# Substitutions in a minibinder against a LarC family protein

An arginine, long and positively charged, projected from a helix near the C terminus of the target, a LarC family nickel insertion protein from a Nitrospirota bacterium. Beside it lay the edge of a β-sheet, where an 87-residue minibinder was modelled. Binding was never measured, and all structures and effects described here came from structure prediction.

Target sequence: MMIETNIDDMNPQYYEHIIDLLFETGSLDAYLTPIIMKKGRPGVKLSVLSPLSLVEMISAIILRETTTIGIRMYPVDRIKLARGITEVETRYGTIRIKVVKHGTEIRITPEYDDCLKAARKHDVPLTDVDETSREATRALDLETLF

Starting binder sequence: NNNELIYFNTLKIDGYEFDFKIRKKDDYYKLLAWFAGPGYYTLVYVLIIDKDGNVKEESDLERLSEDQLKEIEKEIDYMKEIIKKEQ

Computed backbone of the complex, before any changes:
């Protein structure tokens, strides 16, 4: 369920707390969209993706923690891509690779923390570790995802 | 469980890189062609040939330019010859 409200009269410094609270409660996503409201007033749209079981609780949090007097909601469907983690061996050590499958496409992303540790250990630029790790993925058995 | 990479070649076709691989499995060979993009790979072609040389699976190539198709098909034909020598 997507739950939304438009806000133009609240101190922006409170949004970090509100978004943190929504995630802690079990929201699948929470974000702000800048908007222009009536009379040309700048505002934000708060958007919260809720599990069906949590809609009442999440709605209560929004009404309690914001200045809004009304919220709207509508059902949504989600498509989630298949995900995995693999490893490559490089001259900088073993780097984990996040893998995402979408049909015939395989997206690869070296794990940032592994790259950062290796870059610091070997005193090389982070971009060198990233590029080397990406090149090493060419020899991987990517077909095991099929 | 055998999964030996017995062939790997990269061709640059119209400025794009394509990776060609043969994996030797326990009971079959798997031929793959991948488009190698920035941060991703797209599977362009799959061919599975059993130990007796019979085609068990073959994907259709996506529409490519005629020049790209010609070069890719030439490489696939070469890879099929490699498999024949393995058998």
């Amino acid at each position: 369920m997507m739950i939304e409200t438009n806000i133009d009269d609240m101190n922006p410094q409170y949004y970090e707390h509100i978004i943190d609270l929504l995630f802690e409660t079990g929201s699948l996503d929470a974000y702000l969209t800048p908007i222009i409201m009536k009379k040309g007033r700048p505002g934000v749209k708060l958007s919260v993706l809720s599990p069906l079981s949590l809609v009442e609780m999440i709605s209560a949090i929004i009404l309690r923690e914001t200045t809004t007097i009304g919220i709207r909601m509508y059902p949504v469907d989600r498509i989630k891509l298949a995900r995995g983690i693999t490893e490559v061996e490089t001259r900088y050590g073993t780097i984990r690779i996040k893998v995402v499958k979408h049909g015939t496409e395989i997206r690869i992303t070296p794990e940032y923390d592994d790259c950062l540790k290796a870059a610091r250990k070997h005193d090389v630029p982070l971009t060198d570790v990233d590029e080397t790790s990406r090149e090493a993925t060419r020899a991987l058995d990517l077909e095991t995802l099929f | 469980n055998n999964n030996e990479l017995i062939y790997f070649n990269t061709l640059k076709i119209d400025g794009y890189e394509f990776d060609f691989k043969i994996r030797k499995k326990d009971d079959y060979y798997k031929l793959l062609a991948w488009f190698a993009g920035p941060g991703y790979y797209t599977l362009v072609y799959v061919l599975i040939i059993d130990k007796d040389g019979n085609v068990k699976e073959e994907s259709d190539l996506e529409r490519l330019s005629e020049d790209q198709l010609k070069e890719i098909e030439k490489e696939i034909d070469y890879m099929k010859e490699i498999i024949k020598k393995e058998q």

Residues cited below with numbers of 100 or more belong to the target, and the rest to the binder. Binder residues 39–43 paired with target residues 104–108, while the face of the binder's sheet met the arginine, R138, and the stretch running to E143. Each mutant was made from and compared with the current lead, initially the starting design.

## 1. K21E/G39A/Y40F

Binder K21 hydrogen-bonded to the backbone of target R138 and L140, G39 paired with the I108 backbone, and Y40 lay against E105 and R107. The mutant was predicted to weaken binding greatly, and no reliable complex emerged. Glutamate cannot donate hydrogen bonds to backbone carbonyls as lysine can, which may have contributed.

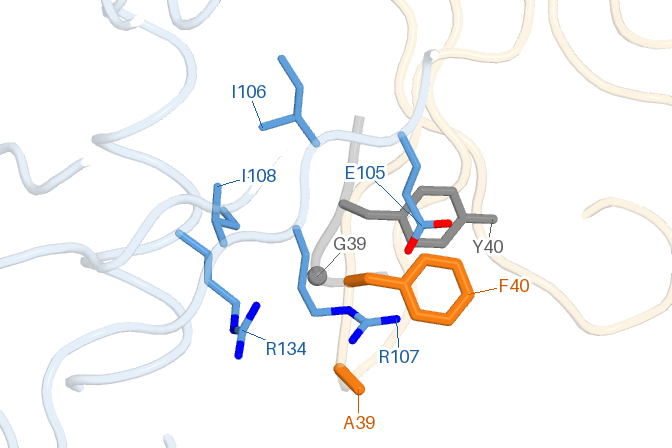
Y40F and G39A near target E105, R107 and I108, with old side chains in gray, new ones in orange and target residues in blue. The close-ups each come from a single predicted structure, whose polar contacts are dashed; only those that persist from model to model count as bonds in the text.

## 2. N3P/D19I/Y41T

N3 hydrogen-bonded to target D141, and D19 formed a salt bridge with R138. Y41 paired with the I106 backbone, rested against I108, T137, R138 and L142, and hydrogen-bonded to T137 and the R138 backbone. A large reduction in affinity was expected. The binder's placement became uncertain, plausibly because polar partners and nonpolar bulk were removed together.

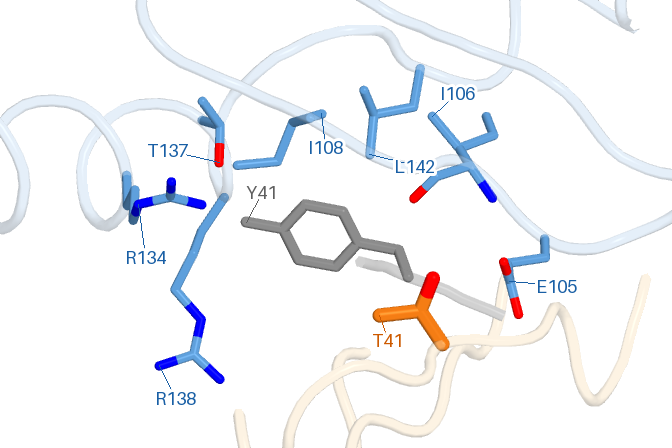
Y41T, overlaid on the earlier design's pose, with target I108, T137, R138 and L142.

## 3. Y40D/Y41L

Both tyrosines of the pairing strand were replaced: Y40, beside target E105 and R107, and Y41, between strand and helix. Binding was predicted to weaken sharply, leaving no dependable pose. Aspartate suits β-strands poorly and might have been repelled by E105, although its effect was not isolated.

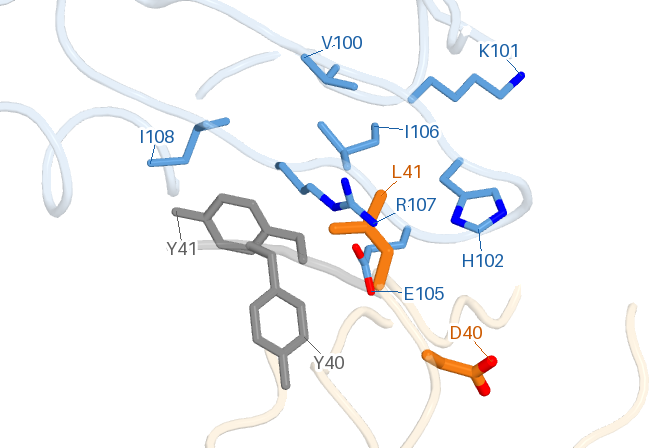
Y41L and Y40D, overlaid on the earlier design's pose, with target E105, I106, R107 and I108.

## 4. Y40F/Y41W

The same tyrosines, which covered target E105/R107 and I108/T137/R138/L142 respectively, became other aromatics. This was expected to reduce affinity. F40 and W41 preserved the packing, but the hydrogen bonds to T137 and the R138 backbone disappeared. Although R23 gained a salt bridge with D141, W34 lost L142 and T42 lost T104, suggesting that the larger ring disturbed its neighbours.

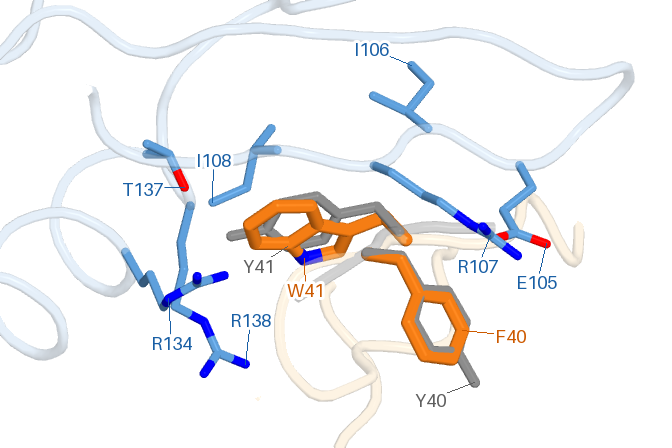
Y41W and Y40F with target E105, R107, I108, T137 and R138.

## 5. E17R/Y40I

E17 formed a salt bridge with target R138, and Y40 leaned on E105 and R107. The pair of substitutions was predicted to weaken binding. The complex could not be modelled with confidence; repulsion between R17 and R138 and loss of the flat ring were both possible causes.

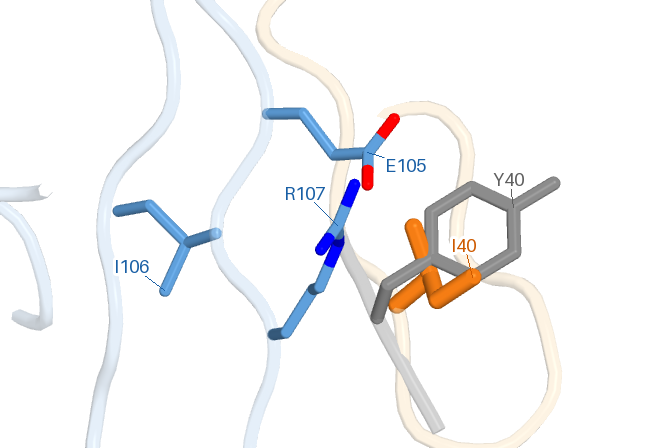
Y40I with target E105, I106 and R107.

## 6. K25Y/Y41L/E62V

Loop residue K25 formed a salt bridge with target D141, Y41 bridged strand and helix, and E62 had no lasting target contact. Predicted affinity was essentially unchanged, and the current lead was kept. Y25 hydrogen-bonded to D141, and F8 reached A139. L41 gave up the tyrosine's side-chain hydrogen bonds but retained strand pairing and contact with I108, R138 and L142. Leucine thus seemed tolerable, casting suspicion on Y40D in mutant 3.

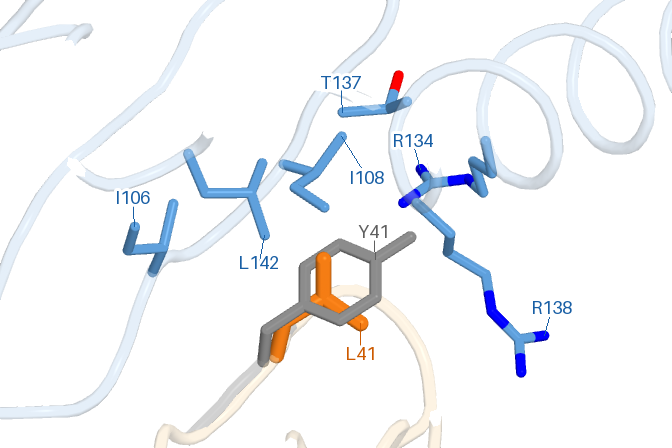
Y41L with target I108, T137, R138 and L142.

## 7. E17D/K30Q/Y40E

E17 paired with target R138, K30 only grazed E143, and Y40 covered E105 and R107. The substitutions were expected to reduce affinity severely, and no credible binding mode was found. The shorter D17 may have reached R138 less easily, while E40 would have brought a like charge toward E105.

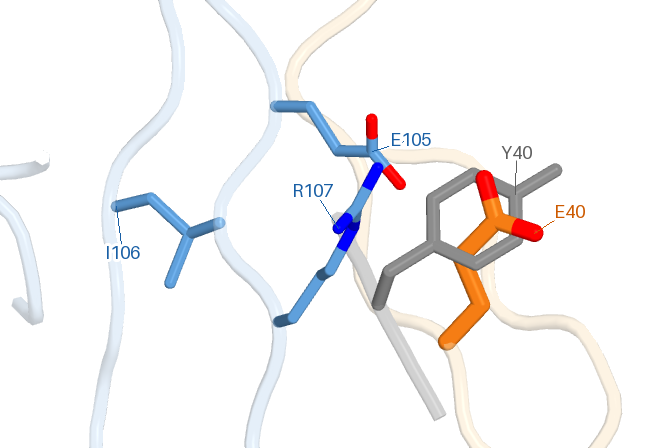
Y40E with target E105, I106 and R107.

## 8. E17R/D19I/Y40F

E17 and D19 both formed salt bridges with target R138, while Y40 contacted E105 and R107. Much weaker binding was predicted, without a trustworthy pose. Because F40 had preserved its contacts in mutant 4, the likelier cause was replacing the acidic partners of R138 with a positive and a nonpolar side chain.

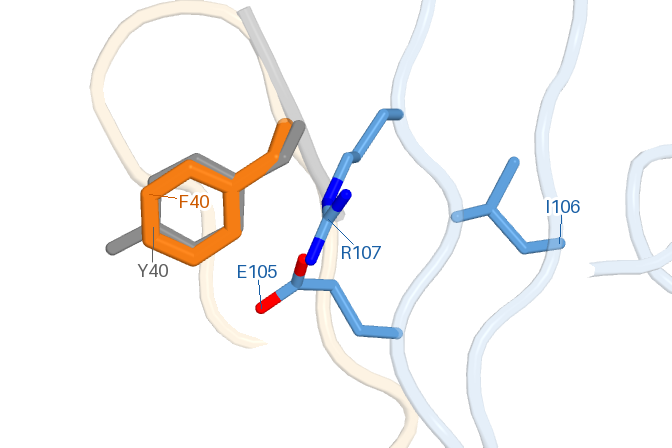
Y40F, overlaid on the earlier design's pose, with target E105, I106 and R107.

## 9. R23M/K25M/E62Q

R23 lay against target D141 and hydrogen-bonded to the A139 backbone, K25 formed a salt bridge with D141, and E62 made no persistent contact. Affinity was expected to fall. M23 still touched D141, but M25 disengaged. New contacts from L5 to A139 and from K30 to D141 apparently did not offset the lost polar interactions.

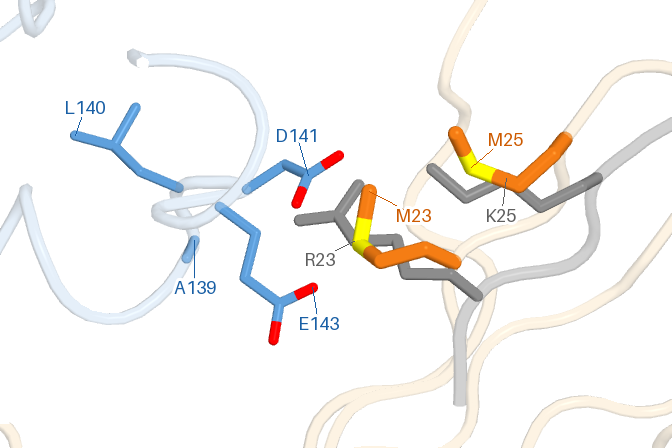
R23M and K25M with target A139, L140, D141 and E143.

## 10. K21R/L43N

K21 bonded to the backbone of target R138 and L140, and L43 to that of T104. The changes were predicted to weaken binding substantially. No well-defined complex remained to explain this, though arginine may have fitted the lysine's niche poorly and asparagine is a weaker strand former than leucine.

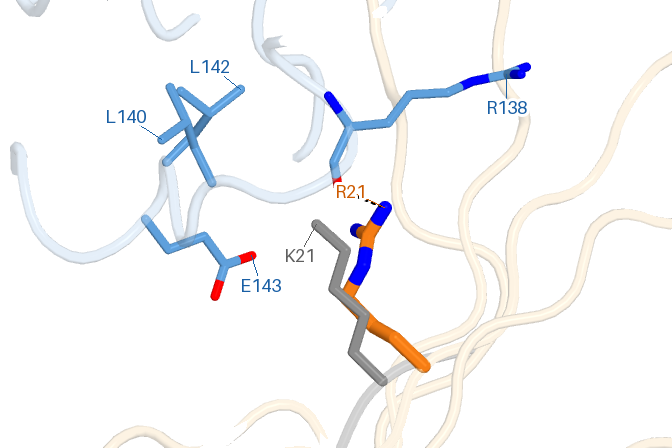
K21R with target R138, L140, L142 and E143.

## 11. R23D/Y40F

R23 contacted target A139 and D141, and Y40 contacted E105 and R107. The mutant was expected to reduce affinity. F40 kept the tyrosine's contacts, whereas D23 placed a negative charge close to D141, making repulsion the likelier explanation. L5 gained contact with A139, and W34 lost L142.

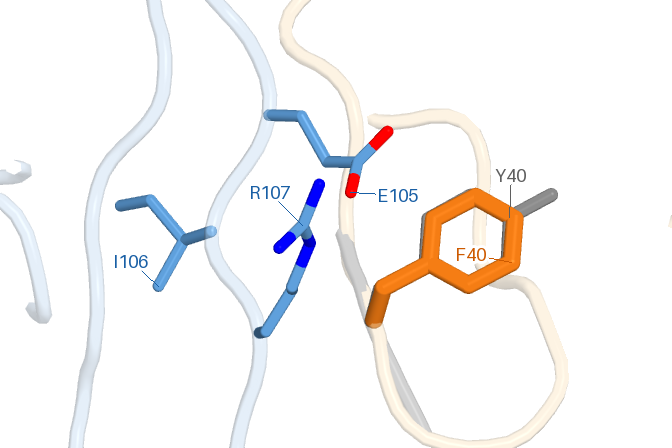
Y40F with target E105, I106 and R107.

## 12. A36V/Y41L

A36, on the binder's third strand, scarcely reached target R138, against which Y41 also rested. These substitutions were predicted to strengthen binding, and both were carried forward in the current lead. V36 now pressed against R138, L41 retained I108, R138 and L142, and F8 gained A139. Valine may have filled space beside the smaller leucine, improving nonpolar cover of the arginine's stem, but neither substitution was tested alone.

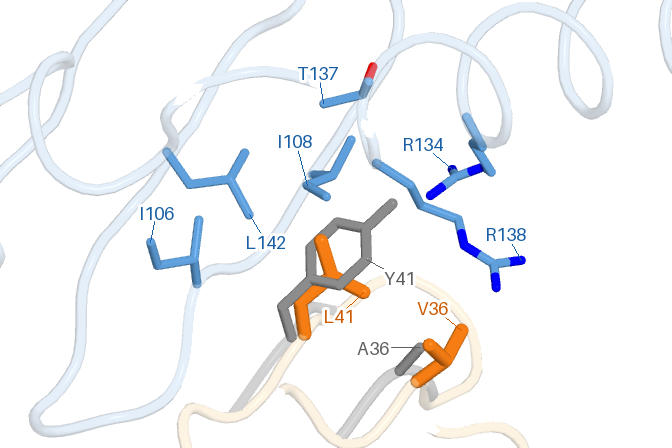
Y41L and A36V with target I108, T137, R138 and L142.

## 13. L5G/Y40D/L41F

L5 brushed target A139, Y40 covered E105 and R107, and L41 sat among I108, R138 and L142. A steep drop in affinity was expected. As in mutant 3, which also carried D40, the pose was unreliable. Glycine might additionally have loosened the binder's first strand.

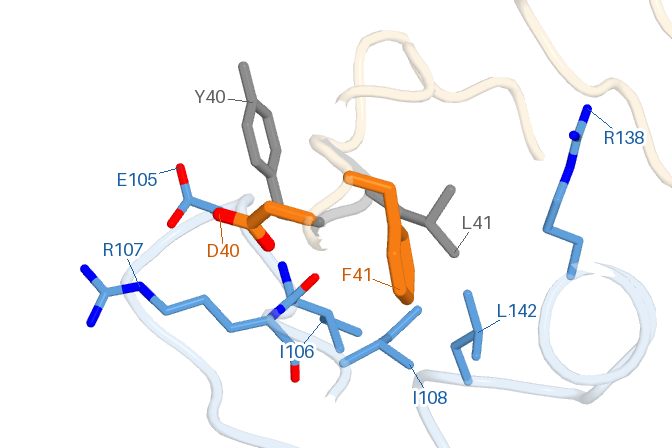
L41F and Y40D, overlaid on the earlier design's pose, with target E105, R107, I108, R138 and L142.

## 14. K21D/L43M

K21 hydrogen-bonded to the backbone of target R138 and L140, and L43 paired with T104. Binding was predicted to weaken. M43 kept the pairing and reached E143, and R23 gained bonds to L140 and D141. However, D21 made no stable contact, W34 lost L142 and E143, and L41 lost L142, suggesting that the lysine had helped hold this segment against the binder.

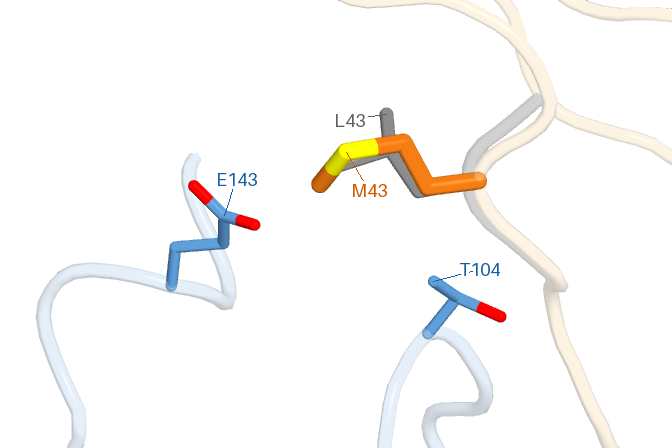
L43M with target T104 and E143.

## 15. R23F/L32T/D67E

R23 bonded to the target A139 backbone and lay against D141, L32 only skimmed E143, and helical D67 had no regular target contact. The mutant was expected to enhance affinity and became the current lead, with all its substitutions retained. F23 rested on L140 and D141, K21 gained contact with A139, and K30 formed a salt bridge with D141. The ring may have covered the loop while lysine took up its charge. T32 and E67 added no contacts, though indirect contributions could not be excluded.

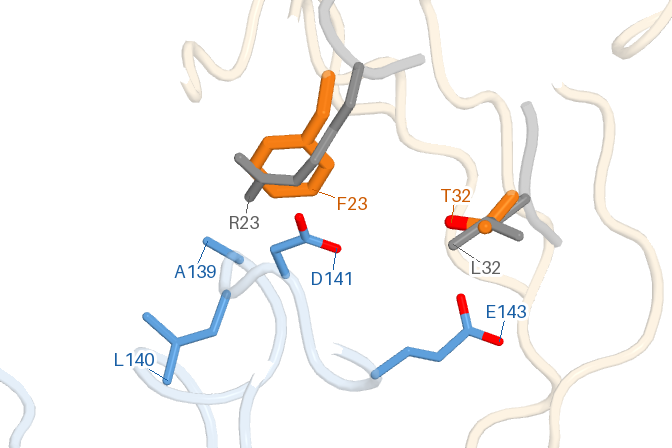
R23F and L32T with target A139, L140, D141 and E143.

## 16. L5V/F8Y/K21R

L5 lightly touched target A139, F8 lay against R138 and A139, and K21 contacted A139 while bonding to the R138 and L140 backbone. This combination was predicted to weaken binding greatly. V5 remained marginal, Y8 disengaged, R21 lost the L140 bond, and N3 lost its bond to D141, although K30 now leaned on that residue. These chemically conservative changes perhaps added more bulk than the close fit allowed.

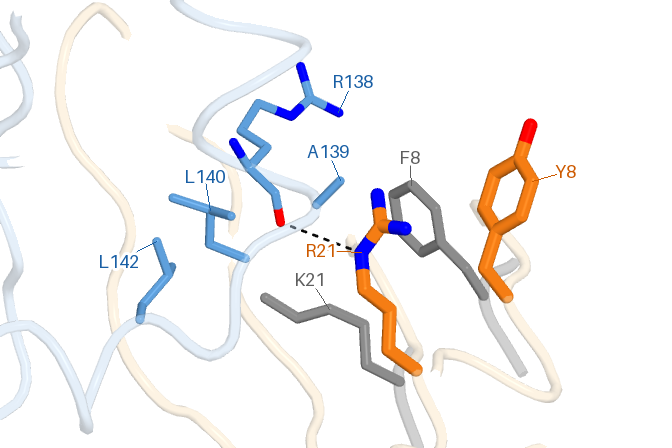
K21R and F8Y with target R138, A139, L140 and L142.

## 17. K21E/Y40D/L41F

K21 held the target backbone at R138 and L140, Y40 covered E105 and R107, and L41 contacted I108, R138 and L142. Affinity was expected to fall drastically, and no convincing complex was obtained. Acids at binder positions 21 and 40 had each accompanied earlier predicted losses, so the effect of F41 remained unclear.

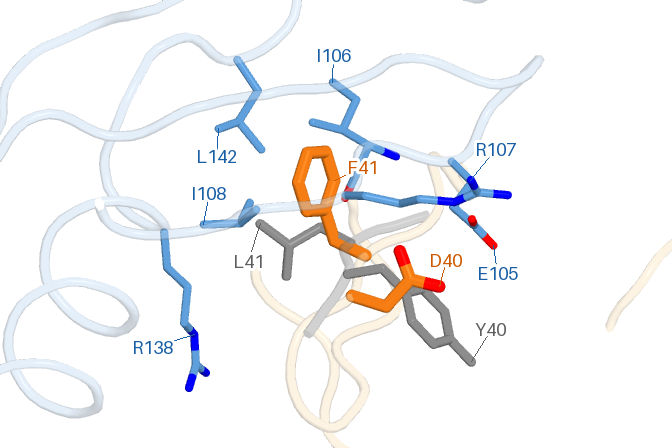
L41F and Y40D, overlaid on the earlier design's pose, with target E105, R107, I108, R138 and L142.

## 18. F23R/W34F/L41Y

F23 covered target L140 and D141, W34 spanned I106, L142 and E143, and L41 contacted I108, R138 and L142. The mutant was predicted to weaken binding. R23 and Y41 recovered their original hydrogen bonds, and R23 formed a salt bridge with D141, but F34 reached only E143. F8 and K21 also lost A139, and K30 lost its D141 bridge. The restored polar bonds seemingly could not compensate for reduced packing.

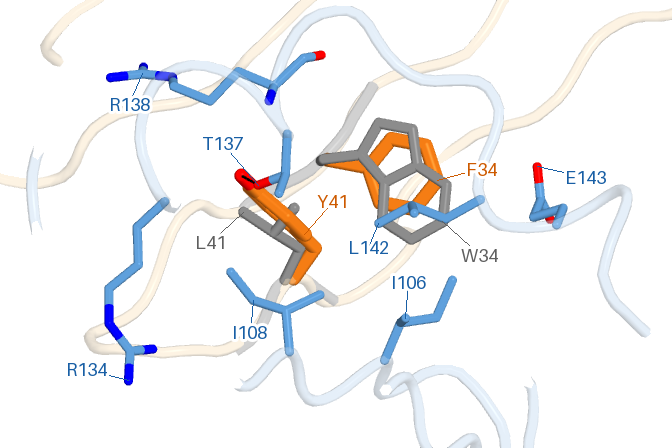
L41Y and W34F with target I106, I108, T137, R138, L142 and E143.

## What the predictions favored

The best design was mutant 15, carrying R23F/L32T/A36V/Y41L/D67E. It had a confidently modelled interface and was predicted to bind far more strongly than the starting design.

Final binder sequence: NNNELIYFNTLKIDGYEFDFKIFKKDDYYKLTAWFVGPGYLTLVYVLIIDKDGNVKEESDLERLSEEQLKEIEKEIDYMKEIIKKEQ

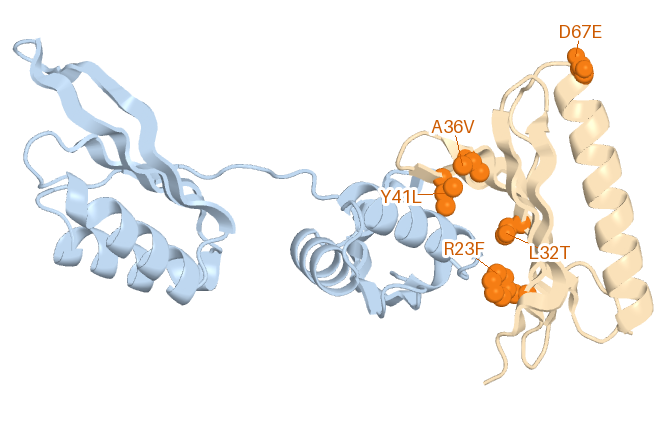
The whole final complex, with the target in pale blue, the binder in pale orange and side chains differing from the start as orange spheres.

Because substitutions were always combined, preferences at single positions remained inferences. The predictions favored backbone pairing between binder residues 39–43 and target residues 104–108, with tyrosine at position 40 across E105 and R107. Target R138 was best served by acidic E17 and D19 for its charge and nonpolar F8, V36 and L41 for packing. A large ring, W34, joined L41 in covering target L142.

Along the target's 138–143 segment, the models favored K21 as a hydrogen-bond donor to the backbone, F23 over L140 and D141, N3 and K25 beside D141, and K30 between D141 and E143. They argued against acids at binder positions 21, 23 and 40, arginine at 17 or 21, and loss of the acid at 19. Tryptophan at 41, tyrosine at 8 and a smaller ring at 34 also appeared only in mutants predicted to bind more weakly.